The target was a vinculin-binding site-containing domain-containing protein.

Target sequence: MFVSSLQLDEGTSPEPEGSFVDYQTTMVKYSKAIAVTAQEMMTKSVTCPEELGCLASQVTTDYSQLALQGRLAAHTAEPEEIGFQIKTGVQELGHGCIFLVQKAGALQITPSDSYTKRELIECARTVTEKVLDCRRGLPSQ

Starting antibody Fv, numbered sequentially along each chain: VH: QVQLVQSGAEVKKPGSSVKVSCKASGGTFRRPAIHWVRQAPGQGLEWIGRIIPGLDKTNYNQKFKGRATITADKSTSTAYMELSSLRSEDTAVYYCARTDPGYYGALAYWGQGTLVTVSS VL: QIQLTQSPSSLSASVGDRVTITCSASSSSKSFYWYQQKPGKAPKAWIYYASNLLSGVPSRFSGSGSGTDYTLTISSLQPEDFATYYCQQLGKTTSTFGGGTKVEIK

Co-folded model of the target and the binder:
Amino acid sequence: MFVSSLQLDEGTSPEPEGSFVDYQTTMVKYSKAIAVTAQEMMTKSVTCPEELGCLASQVTTDYSQLALQGRLAAHTAEPEEIGFQIKTGVQELGHGCIFLVQKAGALQITPSDSYTKRELIECARTVTEKVLDCRRGLPSQ
Amino acid sequence: QVQLVQSGAEVKKPGSSVKVSCKASGGTFRRPAIHWVRQAPGQGLEWIGRIIPGLDKTNYNQKFKGRATITADKSTSTAYMELSSLRSEDTAVYYCARTDPGYYGALAYWGQGTLVTVSS
Amino acid sequence: QIQLTQSPSSLSASVGDRVTITCSASSSSKSFYWYQQKPGKAPKAWIYYASNLLSGVPSRFSGSGSGTDYTLTISSLQPEDFATYYCQQLGKTTSTFGGGTKVEIK
């Protein structure tokens, strides 16, 4: 489910309505939203596991927007290595988001399973690390 | 902390080749570009080319096409620049430099430089 | 290949002066960078993507421009600003440096 919705567009450039900086800034905004949601998922895994489904949907929605903006940023980037770095960072965050969502689903089925809870917390930590990597590419402000 | 350590100075005869190494430490090697830049005595900076190790993709200044070869060994985190058919005007300090994702394409990290002297 | 024309090639100025260095490109791109180099040392990245200061660069430095024309400005020249400044443009796959501007303190 989540993997198929995270496809990266190849071979087609959308007509851009903004600049590279705008696309990158918006991409990073969604990465911050993902980090906030991942942190909340760690807390709710202990206190209120029934909320994990809604939080996982927020991650999925925010990642879809991030991937769109990241694709636009990657296509408009000069030099080419910046576009490559953006594309790679988006993919790595996407893999982290996939695992996080999968563990949230597993924990909803077995809410008291301490092993699955530990795995979810580790996935959330990994997502937070990947978000920080994406944010390092921003100018101050 | 990112560091770039280059191989030592070399003295070469005209017509020979030189291969300068640049070992990177402190960070990832695959994503950032590694650039090669030279500076002849008393002169400005001259871009030679760059490699993106994760893509194994190189591009060169037109001036050096056919003479310069840039490679990278991901297992040792080392980039190389080979310049063939050396002439006296190739005497320069050769730098490797690396980008940092936080500064876009800016060359944020520089090696210490390698003096290559081409003389008879 | 991109051509960068940097001017002046050298200048002398007094401490406290406002200094402006220009760089003109043969093609348009905001992928524009400035470097400071002191004698005997490797260059240091100074300004990235036309107008952003790297960490640790004093606020008296600024970069501006768009299209083909870019400037580096020092609002109040200090003795430690004695150096050579280079512009650089990074295209999609290739790059070029300007010829440099040597800044000397009177």

All structures and binding outcomes described here were predicted by computation rather than measured.

The first mutant changed heavy Ile52 to Phe, replacing a side chain that lay against target Glu81 and Phe84. Computed binding went down, and the starting design remained the parent, the best design so far. The mutant could not be placed reliably on the target, so it is only a conjecture that the ring was too bulky for this space.

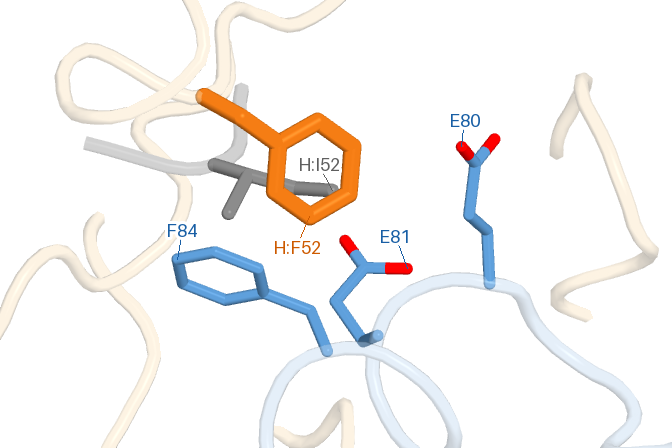
Heavy Ile52 to Phe near target Glu80, Glu81 and Phe84, with the old side chain gray, the new one orange and target residues blue. In every panel, a dashed line is a polar contact in that particular model; some don't hold up in repeat predictions, and the text doesn't count them.

The second mutant combined heavy Leu55 to Asn with light Leu90 to Ser. These leucines touched target Phe84 and Pro79, respectively. Computed binding stayed about the same, and the parent was kept. Both polar replacements still met the same partners, suggesting that neither contact strictly required leucine.

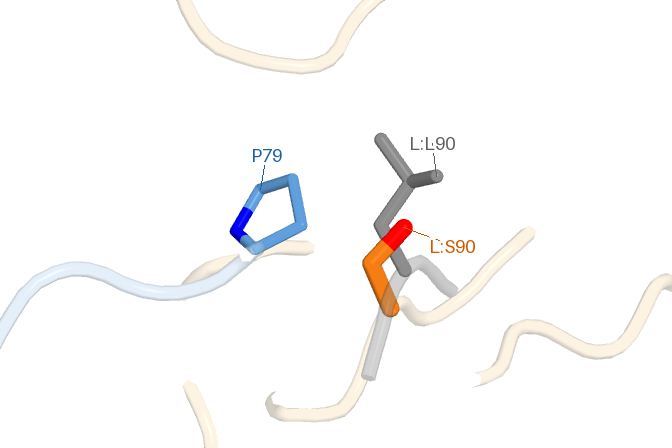
Light Leu90 to Ser beside target Pro79.

Heavy Pro32 to Ala altered a CDR-H1 residue that only grazed target Gln85. Computed binding went up, and this mutant became the parent. Alanine made little contact itself, but neighboring heavy Arg31 gained a backbone hydrogen bond to target Gln85 and a salt bridge with target Asp133, while heavy Thr99 hydrogen-bonded to target Glu81. Heavy Tyr104 let go of target Pro139, and light Lys92 of target Ala77. Removing proline's constraint on the backbone probably let the loop settle better against the target.

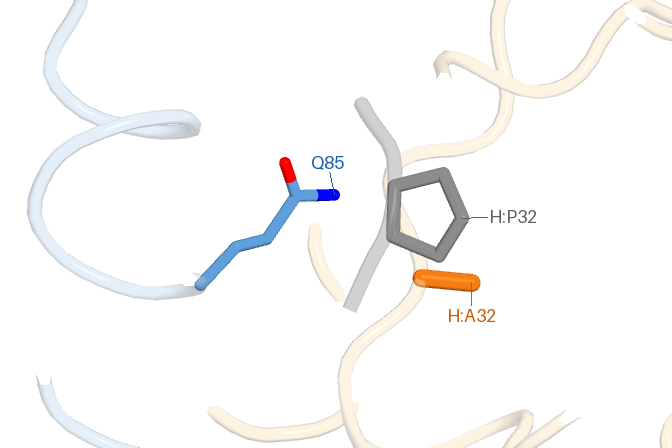
Heavy Pro32 to Ala beside target Gln85.

Next, heavy Gly102 to Val was paired with light Ser31 to Trp. The glycine shared a main-chain hydrogen bond with target Gly137, and the serine just reached target Glu78 and Pro79. The pair raised computed binding and was carried forward. The antibody shifted, with the indole lying against target Phe20, Ala77, Pro79 and Ile82, and heavy Tyr104 engaging target Gln24 and Leu138. The valine found no lasting partner. Covering the nonpolar patch with a large ring was a plausible source of the gain, although this mutant did not separate the two changes.

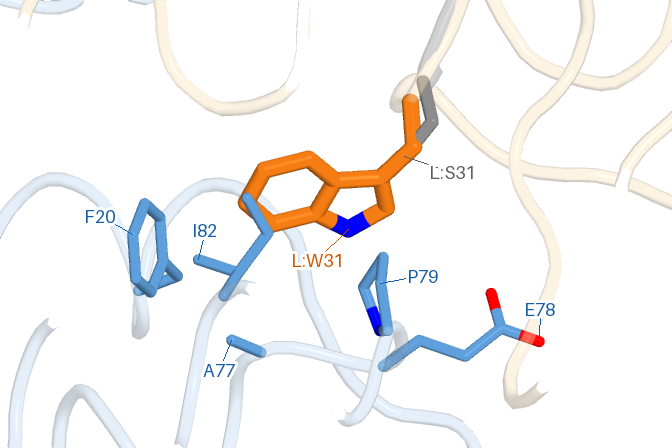
Light Ser31 to Trp among target Phe20, Ala77, Glu78, Pro79 and Ile82.

Heavy Thr99 to Lys came with light Lys92 to Asn. In the parent, the threonine hydrogen-bonded to target Gln85, while the lysine rested on target Glu80 and bonded to it backbone to backbone. Computed binding fell sharply, and neither change was kept. Light Asn92 preserved the backbone bond and heavy Lys99 formed a salt bridge with target Glu81, but heavy Tyr104 lost its hydrogen bond to target Gln24, and both it and light Tyr48 parted from target Leu138. Accommodating a long side chain at the base of CDR-H3 may have cost more than the ion pair returned.

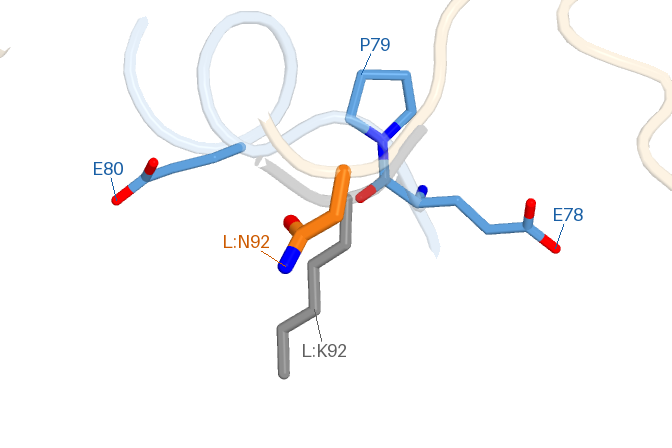
Light Lys92 to Asn near target Glu78, Pro79 and Glu80.

Heavy Gly105 to Ser added a side chain where there had been only faint contact with target Ile82. Computed binding held level, so the parent stood. In a shifted pose, the serine hydrogen-bonded to target Glu81 and touched both it and Ile82, while light Tyr48 lost target Leu138. The gains and the loss may have cancelled.

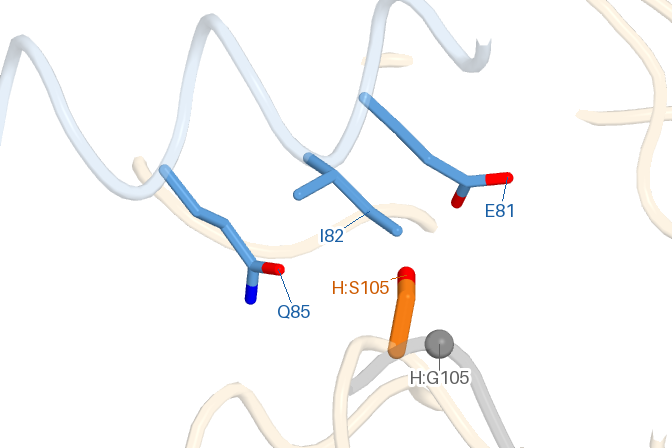
Heavy Gly105 to Ser near target Glu81, Ile82 and Gln85.

Heavy Leu55 to Ile moved the branch point of a side chain resting on target Phe84. There was no appreciable difference in computed binding, and leucine stayed. Isoleucine met the same ring, as asparagine had, consistent with a contact that made few demands on shape.

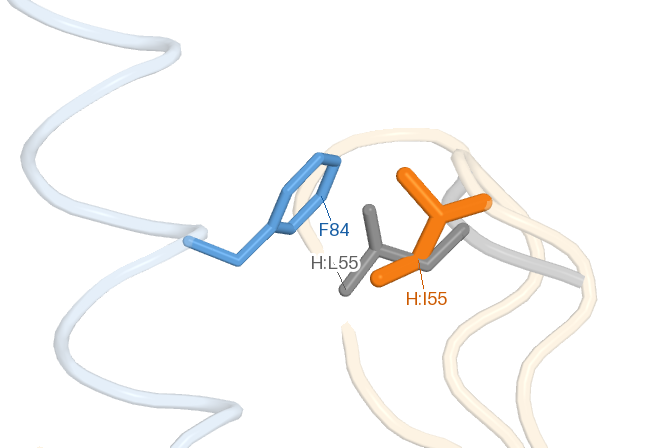
Heavy Leu55 to Ile beside target Phe84.

Another mutant joined heavy Ala32 to Ser, at the fringe of target Gln85, with light Lys92 to Arg, against target Glu80. Computed binding was essentially unchanged, and the pair was set aside. Serine remained peripheral, while arginine kept the backbone bond to target Glu80 and added a salt bridge with it. That bridge perhaps did little more than repay the cost of stripping water from the charges.

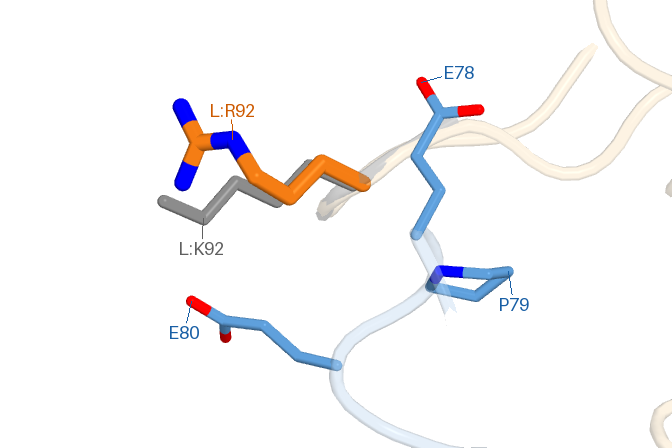
Light Lys92 to Arg near target Glu78, Pro79 and Glu80.

Heavy His35 to Tyr replaced a hydrogen-bonding partner of target Glu81. This left computed binding about where it was, and histidine was retained. Tyrosine supplied the bond too and pressed against the glutamate, but light Leu90 lost its own contact there. One interaction appeared to have been traded for another.

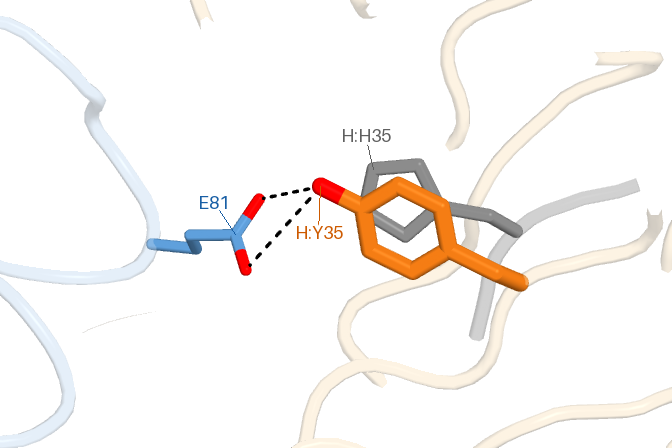
Heavy His35 to Tyr beside target Glu81.

Heavy Thr99 to Tyr was then combined with light Trp31 to Ser. The threonine had bonded to target Gln85, and the tryptophan had covered target Phe20, Ala77, Pro79 and Ile82. Computed binding went down steeply, leaving the parent in place. The antibody moved, with the tyrosine against target Glu81 and Ile82 and the serine bonded to the backbone of target Glu78. Uncovering the nonpolar patch, adding bulk at heavy position 99, or both could have been responsible.

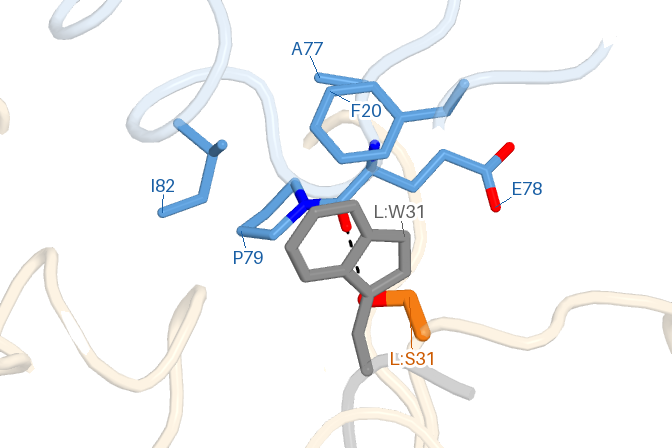
Light Trp31 to Ser among target Phe20, Ala77, Glu78, Pro79 and Ile82.

Heavy Val102 to Gly was made together with light Ser29 to Gln. The valine had no consistent contact, whereas the serine hydrogen-bonded to target Glu78. Computed binding rose, making this mutant the parent. Glycine only brushed target Arg136 and glutamine held no stable contact, but heavy Arg31 gained hydrogen bonds to target Thr88 and the backbone of target Gln85 as it drew away from target Glu92. The benefit seemed indirect, possibly through loop flexibility, and could not be assigned to either change.

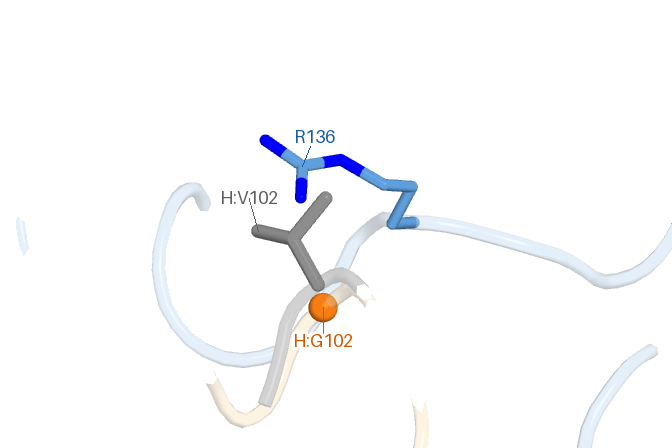
Heavy Val102 to Gly beside target Arg136.

The following mutant carried heavy Leu55 to Tyr and heavy Pro101 to Gln. The leucine lay on target Phe84, and the proline skimmed target Gln85 and Asp133. With both changes, computed binding went down, and they were discarded. Tyrosine still met target Phe84 and glutamine leaned on target Gln85, but heavy Arg31 exchanged its hydrogen bonds to target Gln85 and Thr88 for a salt bridge with target Glu92. That rearrangement may explain the decline, whichever change caused it.

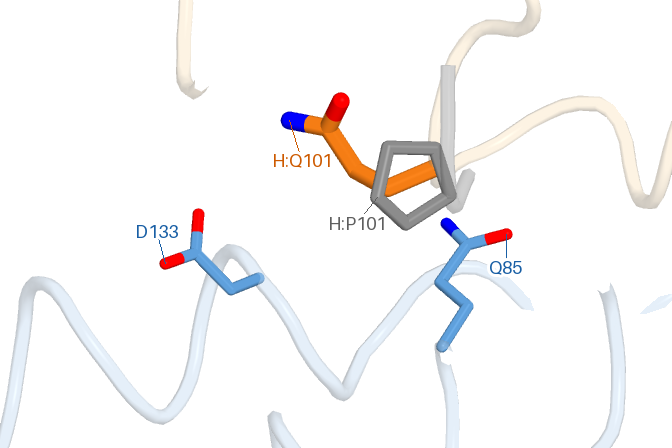
Heavy Pro101 to Gln near target Gln85 and Asp133.

Light Trp31 to Asp, made alone, replaced the ring spanning target Phe20, Ala77, Pro79 and Ile82. A large drop in computed binding followed, and tryptophan stayed. Of that patch, aspartate touched only Pro79, and its negative charge sat close to target Glu78. Heavy Arg31 also lost its hydrogen bonds to target Gln85 and Thr88. Lost nonpolar burial and charge repulsion probably acted together.

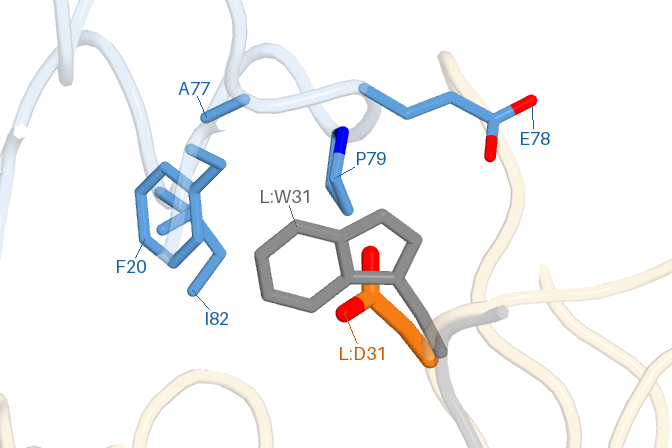
Light Trp31 to Asp among target Phe20, Ala77, Glu78, Pro79 and Ile82.

Heavy Asp100 to Tyr changed the salt-bridge partner of target Arg136. Computed binding scarcely moved, and the parent was retained. Tyrosine made glancing contact with target Gln85 and Asp133, while heavy Tyr104 reached target Ile86. Presumably the bridge was worth little, or the added packing compensated for it.

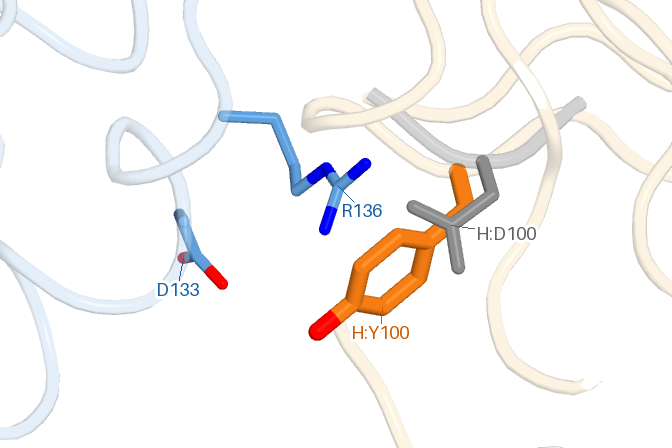
Heavy Asp100 to Tyr near target Asp133 and Arg136.

Heavy Tyr103 to Ile replaced a ring that lay against target Arg136. Computed binding remained much the same, and the change was not adopted. Isoleucine hardly reached the arginine, and heavy Tyr104 left it for target Ile82 and Ile86. The loop apparently had more than one comparable way to pack.

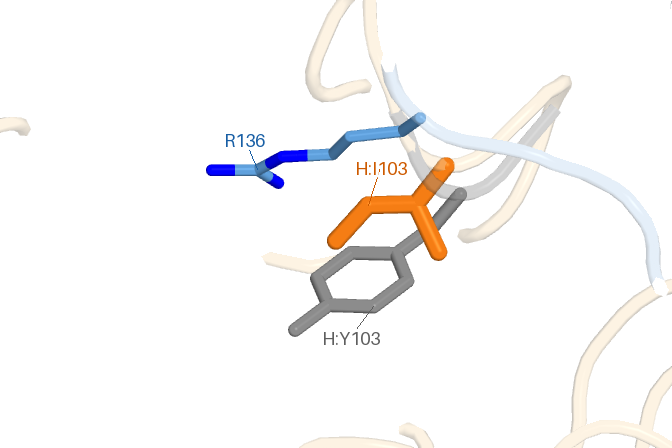
Heavy Tyr103 to Ile beside target Arg136.

Light Ser51 to Leu, at the edge of target Gln141, accompanied light Lys92 to Asn, against target Glu80. Computed binding was similar to that of the parent, which was kept. Leucine made fuller contact with target Gln141, and asparagine preserved the backbone bond to target Glu80. Tolerance of asparagine here suggested that heavy Lys99 had been the main liability in the earlier pairing.

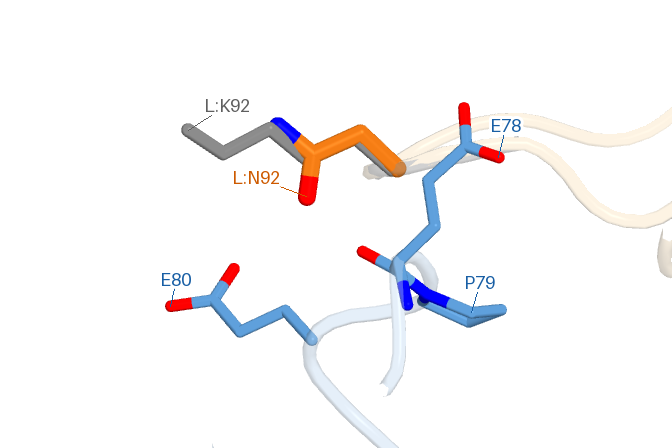
Light Lys92 to Asn alongside target Glu78, Pro79 and Glu80.

The best design overall was the mutant that restored heavy Gly102 and introduced light Gln29. It differed from the start by heavy Pro32 to Ala, light Ser29 to Gln and light Ser31 to Trp. Its computed binding was far above that of the start, and its interface was predicted with confidence.

Final sequence: VH: QVQLVQSGAEVKKPGSSVKVSCKASGGTFRRAAIHWVRQAPGQGLEWIGRIIPGLDKTNYNQKFKGRATITADKSTSTAYMELSSLRSEDTAVYYCARTDPGYYGALAYWGQGTLVTVSS VL: QIQLTQSPSSLSASVGDRVTITCSASSSQKWFYWYQQKPGKAPKAWIYYASNLLSGVPSRFSGSGSGTDYTLTISSLQPEDFATYYCQQLGKTTSTFGGGTKVEIK

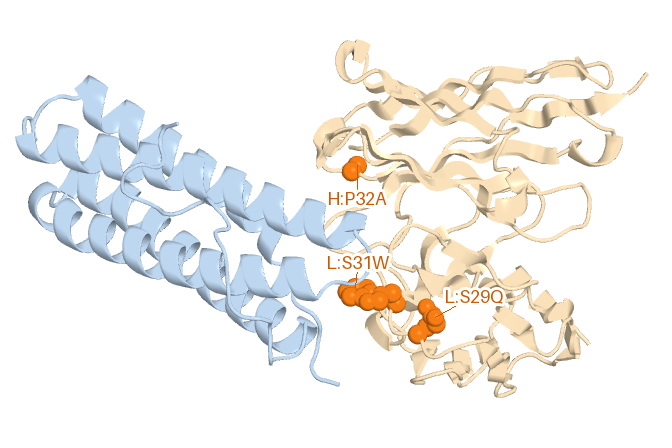
The whole final complex, with the target pale blue, the binder pale orange and side chains that differ from the start as orange spheres.

Against this target, the predictions favored a large nonpolar ring, tryptophan, at light position 31, covering target Phe20, Ala77, Pro79 and Ile82. They preferred a small residue, alanine or serine, to proline at heavy position 32, with heavy Arg31 engaging target Gln85, Thr88 and Asp133. Heavy Tyr104 spanned target Phe20, Gln24, Arg136 and Leu138, while hydrogen-bond donors and positive charges at heavy His35, Arg50 and Lys57 met target Glu80 and Glu81, although of these binder residues only His35 was varied. Heavy position 55 accepted several side chains, as did light position 92, which bonded through its backbone. The predictions argued against phenylalanine in place of aliphatic heavy Ile52, against an acid at light position 31 and, less certainly because the changes came in pairs, against long or bulky replacements for heavy Thr99 and anything that pulled heavy Arg31 from its hydrogen bonds.